The nanobody covered a patch near the N-terminus of a bacterial methylated-DNA--protein-cysteine methyltransferase, a DNA repair protein. This surface comprised an exposed β-strand, a neighbouring loop rich in charged residues, and one face of a helix. No binding was measured, and all the structures and outcomes described here were computational predictions.

Target sequence: MNKYTGYIKVSAGIIKIICSEEYVLSVSFSDIIKENDKGSEVLDKALKQMNEYFSGERKKFDLPLYFEGTEFQKSVWNELRKIPYGTTVSYKDIAEGINNEKAVRAVGNANNKNKIMIIVPCHRVIGKNGKLVGFAGGLDKKEFLLEHEKKFM

Starting nanobody sequence: QVQLQESGGGLVQPGGSLTLSCAASGYTDIILIMGWFRQAPGKENEGVAAILVVTGATTYADSVKGRFTISRDNAKDTVYLRMNSLKPEDTAIYYCASSSVARGPFSNYHYWGQGTQVTVSS

In silico complex, binder last:
């Protein structure tokens, strides 16, 4: 499978987007840039939409995503996609939304393993007390994304 | 919005040197990459040199490698192109460009200057 990588600079750092010919595969914060002049239509679309998100012009993504994971993980990630821009929910809310309300700890684990940050809005899930817990890019990145959405709400 | 202003173009003899500068203004904190492009009469625009702002990593077109050097002064938001051993085929309008997005060193540039003429002639 051919992979295509692009980068976008935001105030909080550098975002790396990896796509196949057909799907977005990952979105993460990166300290490293390794350019090549290869692209795909999906990558160019993803870079455009991510730039629009950070300018405040875009609140929903329209991109084909590929999830690699267990059926439970996929159920969690698909439920995350329902959280509206500028809002937050609890881990318990997600567990209830996948009809498995006892699986709160496992939901948190799956949320933390989300490889397609921002587009799959794992940053919108917070602890019961409003505490920021677990985020693959670090809690400072989670705070940044939440403040970004609050600013452009 | 980012605005780019080139300067330093002119007439130079073959074998001579020239340094171009490009001052960036506006929302420069989102600049990821800056580059120089050139367009000779009747030819397509081509990438010449690029620099990643965050890392300082540089890329050059094969036709200028070893003769041209791109550098950046972060304190002044200014990029330079030092051109040595100039040849008549280097005659072109040189454009400064920048972007917040990088896929390759010469792809997807969003902001462009108006260009500065470089003429290499005896």
């Amino acid at each position: 499978m051919n992979k295509y990588t692009g980068y976008i600079k935001v105030s909080a750092g550098i975002i790396k987007i990896i796509c196949s010919e057909e799907y977005v595969l990952s979105v993460s914060f990166s300290d490293i840039i390794k350019e090549n002049d290869k692209g795909s239509e999906v990558l160019d679309k993803a870079l455009k939409q991510m730039n629009e998100y950070f300018s405040g012009e875009r609140k929903k993504f329209d991109l084909p995503l590929y999830f690699e994971g267990t059926e439970f993980q996929k159920s969690v990630w698909n439920e995350l996609r329902k959280i509206p821009y500028g809002t937050t929910v609890s881990y318990k809310d997600i567990a209830e939304g996948i009809n498995n309300e006892k699986a709160v700890r496992a939901v948190g684990n799956a949320n933390n393993k989300n490889k397609i940050m921002i587009i799959v809005p794992c940053h919108r899930v917070i602890g019961k007390n409003g505490k920021l817990v677990g985020f693959a890019g670090g809690l400072d990145k989670k705070e940044f994304l939440l403040e970004h959405e609050k600013k452009f709400m | 919005q980012v605005q780019l202003q080139e300067s330093g173009g002119g007439l130079v003899q073959p074998g001579g040197s020239l340094t171009l500068s490009c001052a960036a203004s506006g929302y420069t904190d989102i600049i990821l990459i800056m580059g120089w492009f050139r367009q000779a009469p009747g030819k397509e625009n081509e990438g010449v040199a690029a620099i990643l702002v965050v890392t300082g990593a540089t890329t050059y077109a094969d036709s200028v490698k070893g003769r041209f050097t791109i550098s950046r002064d972060n304190a002044k938001d200014t990029v330079y192109l030092r051109m040595n051993s100039l040849k008549p085929e280097d005659t072109a309008i040189y454009y400064c460009a920048s972007s917040s997005v990088a896929r390759g060193p010469f792809s997807n540039y969003h902001y462009w200057g108006q260009g500065t003429q470089v003429t290499v002639s005896s």

Residues were numbered sequentially along each chain, without an antibody numbering scheme. In the starting model, S100 and A102 of the nanobody's CDR3 formed backbone hydrogen bonds with the target strand at K9 and Y7, while V101 and R103 reached the helix. CDR1 and CDR2 also leaned on the strand around K9. All swaps were made in the nanobody, and each mutant was compared with the baseline, the best design up to that point.

The first mutant, V53T+A57R, changed two CDR2 residues that had no steady contact with the target. It was predicted to bind better and became the baseline. R57 formed a salt bridge with E35 of the target loop, whereas T53 only grazed the target's K9. In CDR3, R103 and G104 also gained backbone hydrogen bonds to target N36. An arginine long enough to reach a loop carboxylate was a plausible source of the gain, although neither swap was tested alone.

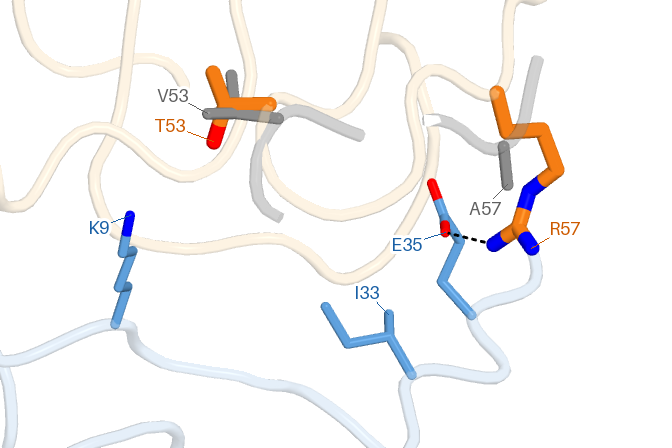
V53T+A57R near target K9, I33 and E35, with old side chains in gray, new ones in orange and target residues in blue. These views use one predicted model apiece and draw its polar contacts as dashes; some don't hold up in repeat predictions, and the text doesn't count them.

In I30W+R103K, the CDR1 isoleucine had only brushed target K9. The arginine had hydrogen-bonded to the backbone of target N36, D37 and K38, lain against G39 and L43, and paired with D44. Predicted affinity fell. W30 remained peripheral, K103 kept only the salt bridge, and nanobody L52 lost contact with target E35. Charge alone was probably insufficient at 103, since lysine lacks the flat guanidinium group that lets arginine pack and donate several hydrogen bonds at once.

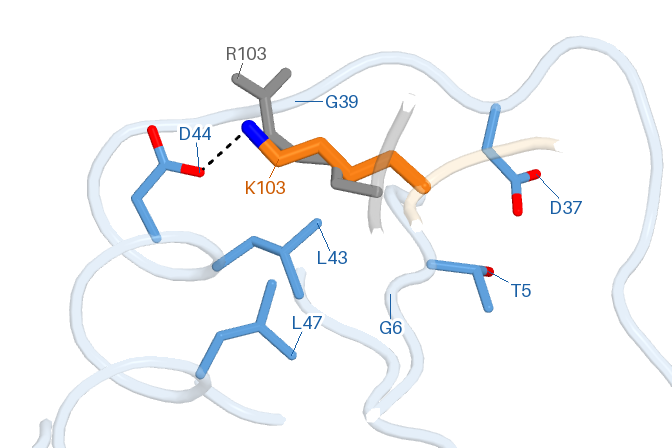
R103K among target D37, G39, L43, D44 and L47.

V54D+A102Y replaced a CDR2 valine resting on target K9 and I14, and a CDR3 alanine that met Y7 only through its backbone. This mutant ranked far better and was carried forward. D54 retained the valine's contacts and added a salt bridge to K9. Y102 preserved the backbone pairing, laid its ring against target Y7 and I33, and hydrogen-bonded to the backbone of N36. Both swaps appeared to add complementary chemistry while keeping what was already there, and their shares could not be separated.

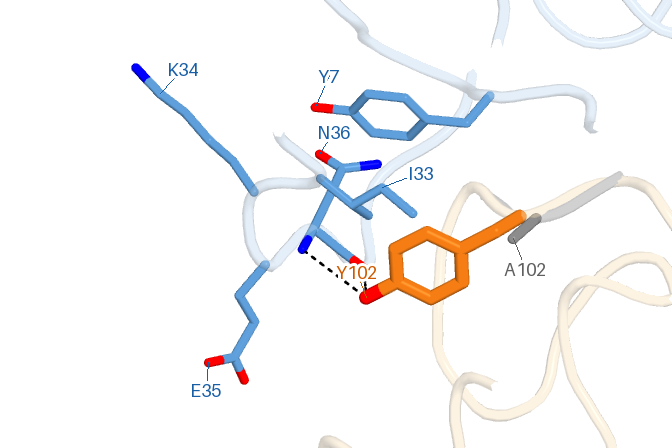
A102Y beside target Y7, I33 and N36.

D54Y+G104K altered that aspartate, which was paired with target K9, along with a CDR3 glycine lightly touching target N36 and D37. The pair was predicted to weaken binding. Y54 lay on I14 but gave up the salt bridge. K104 settled against D37, while nanobody Y102 and R103 lost their hydrogen bonds to N36. Either the missing charge pair or the disturbed loop contacts could have been responsible.

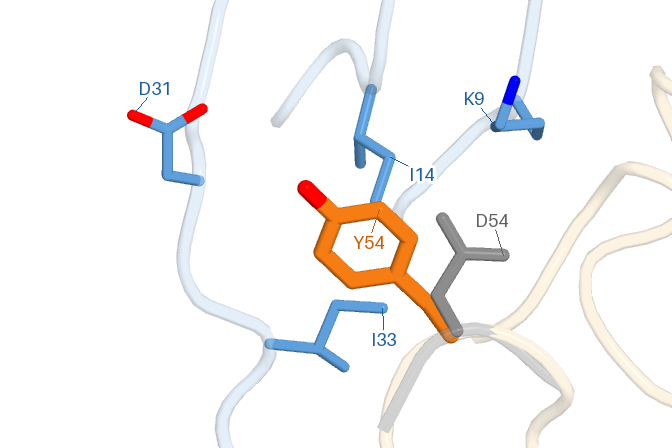
D54Y with target K9, I14, D31 and I33.

G104R+P105T exchanged adjacent CDR3 residues, both at the fringe of target N36 and D37. It ranked worse than the baseline. R104 rested on D37 without forming a salt bridge, T105 skimmed E35, and the hydrogen bonds from Y102 and R103 to target N36 again disappeared. The recurrence suggested that a long basic side chain at 104 unsettled this part of CDR3, though losing the proline's rigidity may also have mattered.

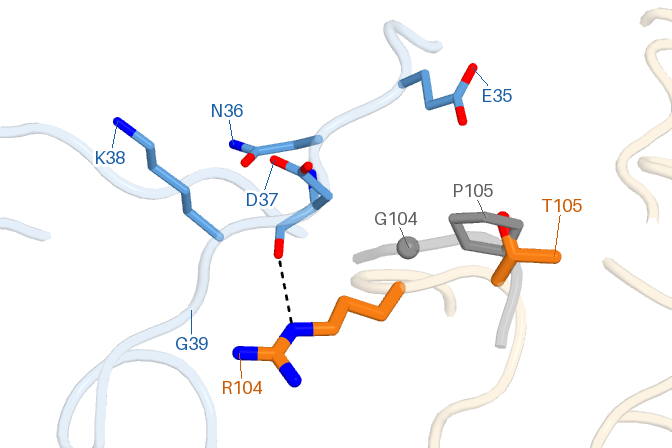
G104R+P105T alongside the target loop from E35 to G39.

The single swap N108M replaced a CDR3 asparagine that made only glancing contact with D44 on the target helix. Predicted affinity rose, and the mutant became the new baseline. M108 packed against D44 and L47, and nanobody V101 gained contact with target N51. The longer, flexible, nonpolar side chain probably covered the exposed leucine in a way that a short amide could not.

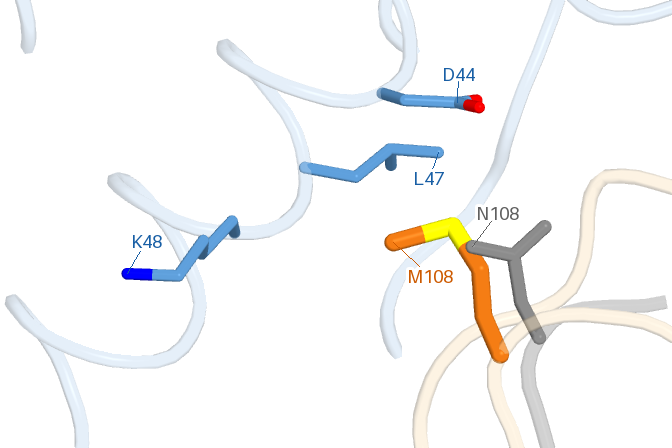
N108M facing target D44, L47 and K48.

I30L+I31V made conservative changes in CDR1, where I30 now rested on target V10 and I31 just reached K9. The ranking was essentially unchanged, so the baseline was kept. L30 touched target S11 as well as V10, and V31 stayed marginal. These similar aliphatic side chains seemed interchangeable at the rim of the interface.

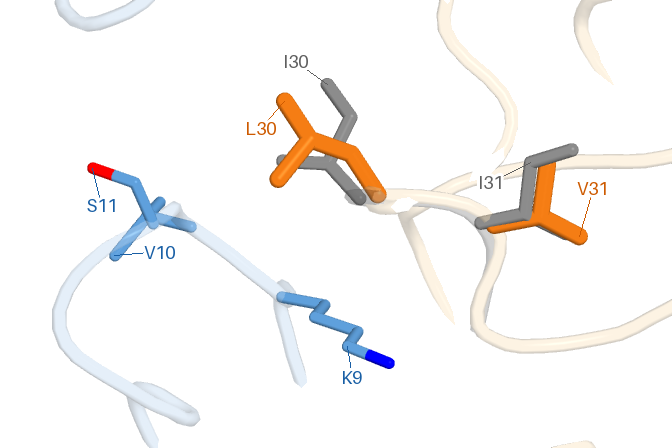
I30L+I31V near target K9, V10 and S11.

I30T+S100D removed the isoleucine on target V10 and a CDR3 serine that bonded to both the K9 backbone and N51. The mutant was predicted to bind about as well as the baseline. T30 contacted K9 and V10, while D100 kept the backbone pairing but lost the bond to N51. The serine hydroxyl therefore appeared dispensable, unless the other swap masked its loss.

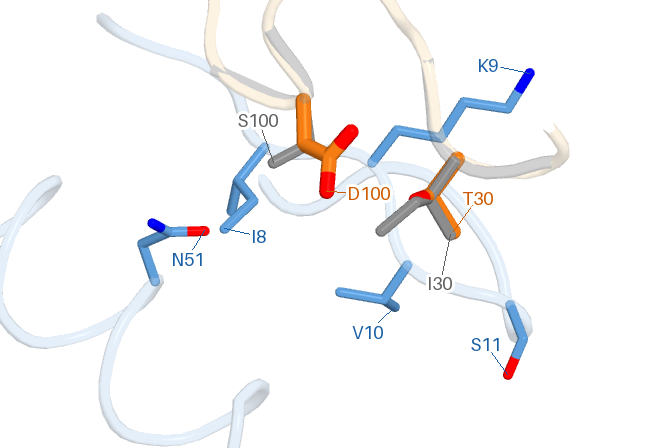
I30T+S100D with target I8, K9, V10, S11 and N51.

I30T was also examined alone, again replacing the side chain that lay on target V10. Predicted affinity held steady. Threonine, β-branched like isoleucine, maintained that contact. Nanobody D29 lost its backbone hydrogen bond to target K9, and V101 slipped away from N51, suggesting that neither interaction contributed much.

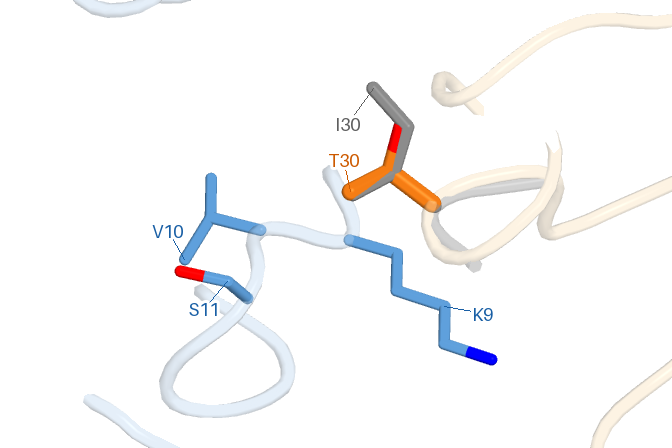
I30T beside target K9, V10 and S11.

I30T+H110N combined the same swap at the V10 contact with replacement of a CDR3 histidine that scarcely reached target N51. It ranked level with the baseline. T30 lay on target K9 and V10, N110 remained at the margin, and the D29 bond was again absent. Given the result for I30T alone, the histidine seemed to offer little that asparagine could not.

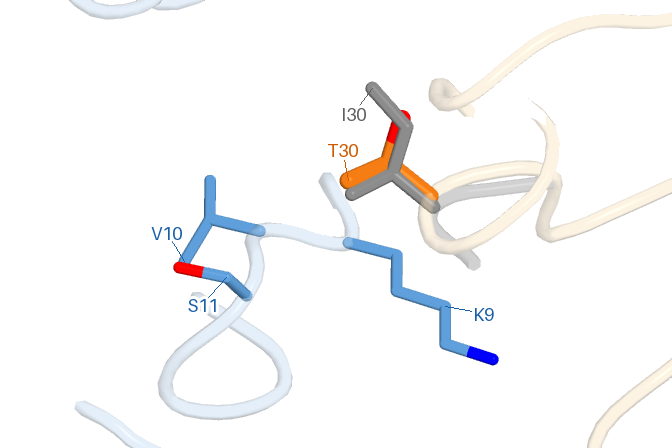
I30T against target K9, V10 and S11.

S100A+G104N changed the serine bonded to target K9 and N51 and the glycine that brushed N36. No appreciable change in binding was predicted. A100 retained the backbone bond to K9, and N104 packed on N36. Nanobody R103 shifted, trading its contacts with target N36 and L47 for backbone bonds with D37 and K38. Position 100 again seemed to act mainly through its main chain, and 104 evidently had room for a modest neutral side chain.

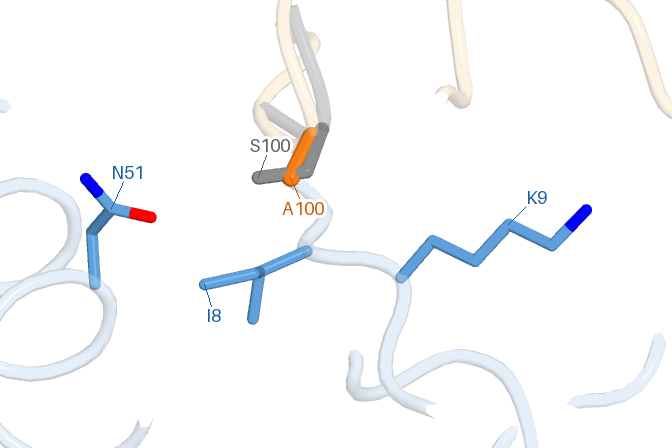
S100A with target I8, K9 and N51.

I30V+L32E altered the CDR1 residue on target V10 and a leucine nestled against target Y7, K9 and I33. Predicted affinity fell sharply. V30 still met V10, but E32 lost Y7 and formed no salt bridge with K9; the D29 bond was also lost. Since position 30 had tolerated similar swaps, the likelier cause was the carboxylate at 32, which would be costly to strip of water in a largely nonpolar site.

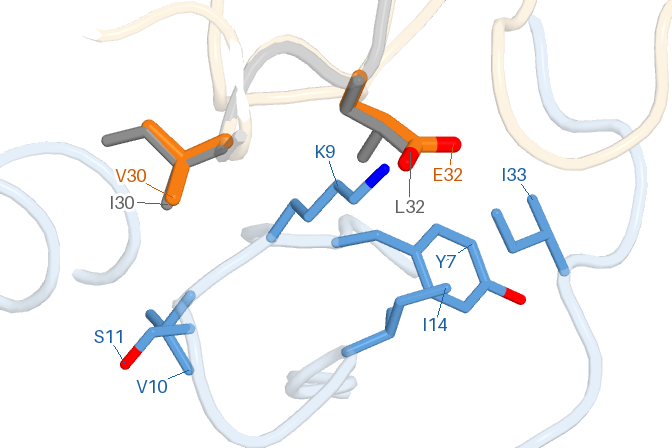
I30V+L32E among target Y7, K9, V10, I14 and I33.

L32S+Y102K replaced that leucine together with the tyrosine that shared target Y7 and I33 with it and bonded to N36. The mutant was predicted to bind far worse. It could not be placed reliably on the target, so its contacts were unknown. A small polar residue and a charged one would presumably have dismantled the hydrophobic cluster from both sides.

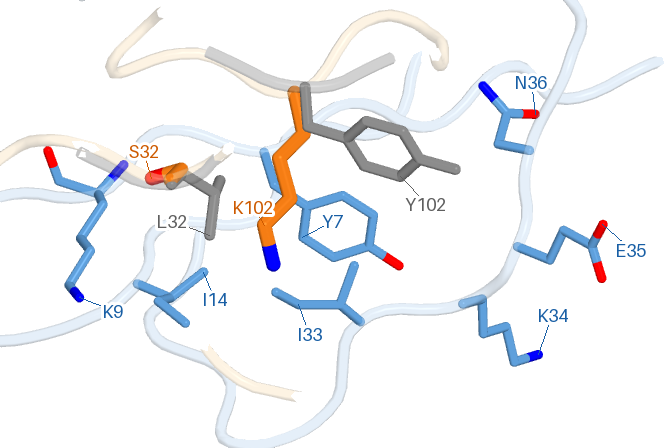
L32S+Y102K laid onto the baseline pose, near target Y7, K9, I33 and N36.

M108G+H110N removed the methionine covering target D44 and L47 and the histidine at the edge of N51. This combination ranked worse. Neither new residue held a steady contact with the target. Because H110N had been tolerated earlier, the loss most likely came from uncovering the helix at 108, perhaps compounded by glycine's flexibility.

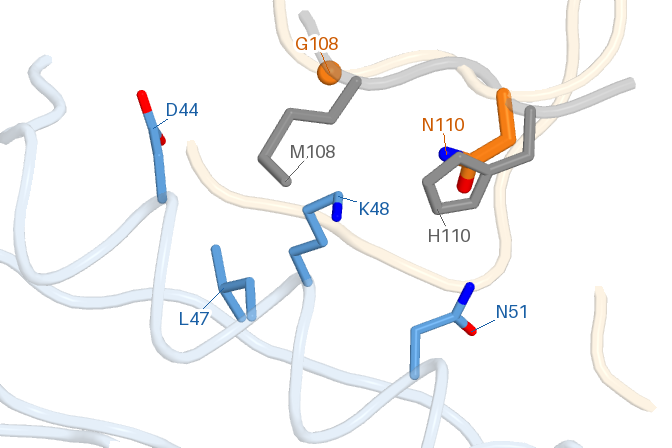
M108G+H110N opposite target D44, L47, K48 and N51.

L32W+D54K changed the leucine on target Y7, K9 and I33 and the aspartate paired with K9. These swaps were predicted to weaken binding greatly. W32 kept the leucine's partners and added I14, whereas K54 left the interface. Nanobody R57 regained a salt bridge with target E35, but R57 and Y102 lost their bonds to the backbone of target I33 and N36, and I30 left V10. Repulsion between K54 and target K9 was a likely factor, and the bulky indole may have displaced its neighbours.

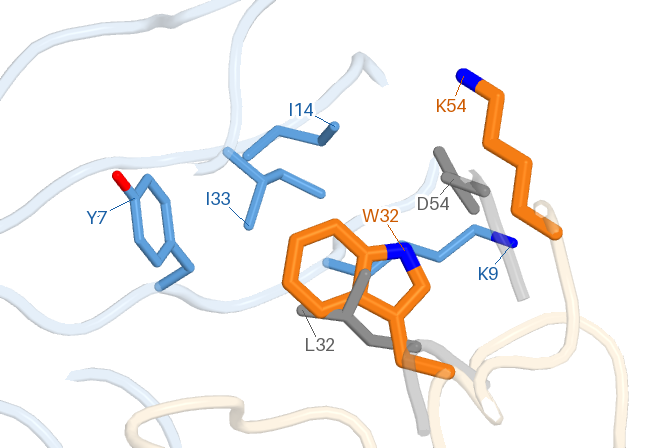
L32W+D54K with target Y7, K9, I14 and I33.

V101K+Y102N targeted the middle of CDR3, where the valine sat on target I8, L47 and N51 and the tyrosine engaged Y7, I33 and N36. The mutant ranked far worse, and the prediction did not settle on a trustworthy binding mode. Placing a charge between the target's strand and helix while removing the aromatic ring probably deprived CDR3 of its nonpolar anchors, although neither effect was isolated.

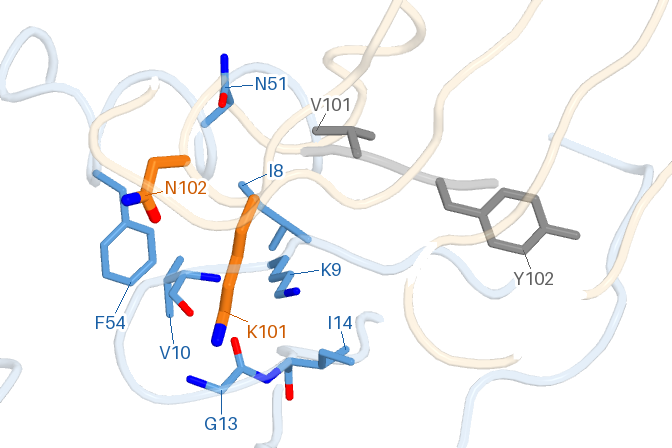
V101K+Y102N laid onto the baseline pose, near target I8, K9, V10 and N51.

The best design overall was thus the baseline established by N108M, carrying V53T+V54D+A57R+A102Y+N108M. It was predicted to bind far better than the starting nanobody, and its interface was modelled with confidence.

Final nanobody sequence: QVQLQESGGGLVQPGGSLTLSCAASGYTDIILIMGWFRQAPGKENEGVAAILTDTGRTTYADSVKGRFTISRDNAKDTVYLRMNSLKPEDTAIYYCASSSVYRGPFSMYHYWGQGTQVTVSS

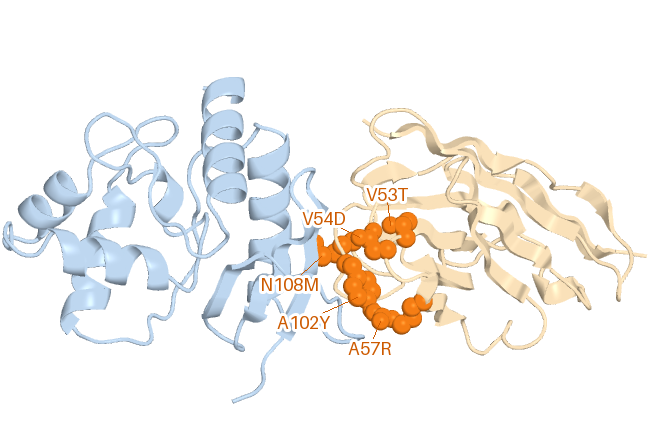
The final complex, with the target in pale blue, the nanobody in pale orange and side chains that differ from the start as orange spheres.

Taken together, the predictions favored a binder that paired its backbone with the target strand at Y7 and K9 and covered the nonpolar surface on either side. On one side, leucine at nanobody position 32 and tyrosine at 102 enclosed target Y7 and I33. On the other, valine at 101 and methionine at 108 covered I8 and L47. Complementary charges surrounded this core: aspartate at 54 for target K9, arginine at 57 near E35, and arginine at 103 for D44 and the adjoining loop. Nanobody positions 30, 31, 100 and 110 accepted the modest swaps tried, without predicted benefit. Although most evidence came from paired swaps, the predictions argued against polar or charged replacements at 32, 101 and 102, loss of the acid at 54, lysine at 103, long basic side chains at 104, and removal of the nonpolar side chain at 108.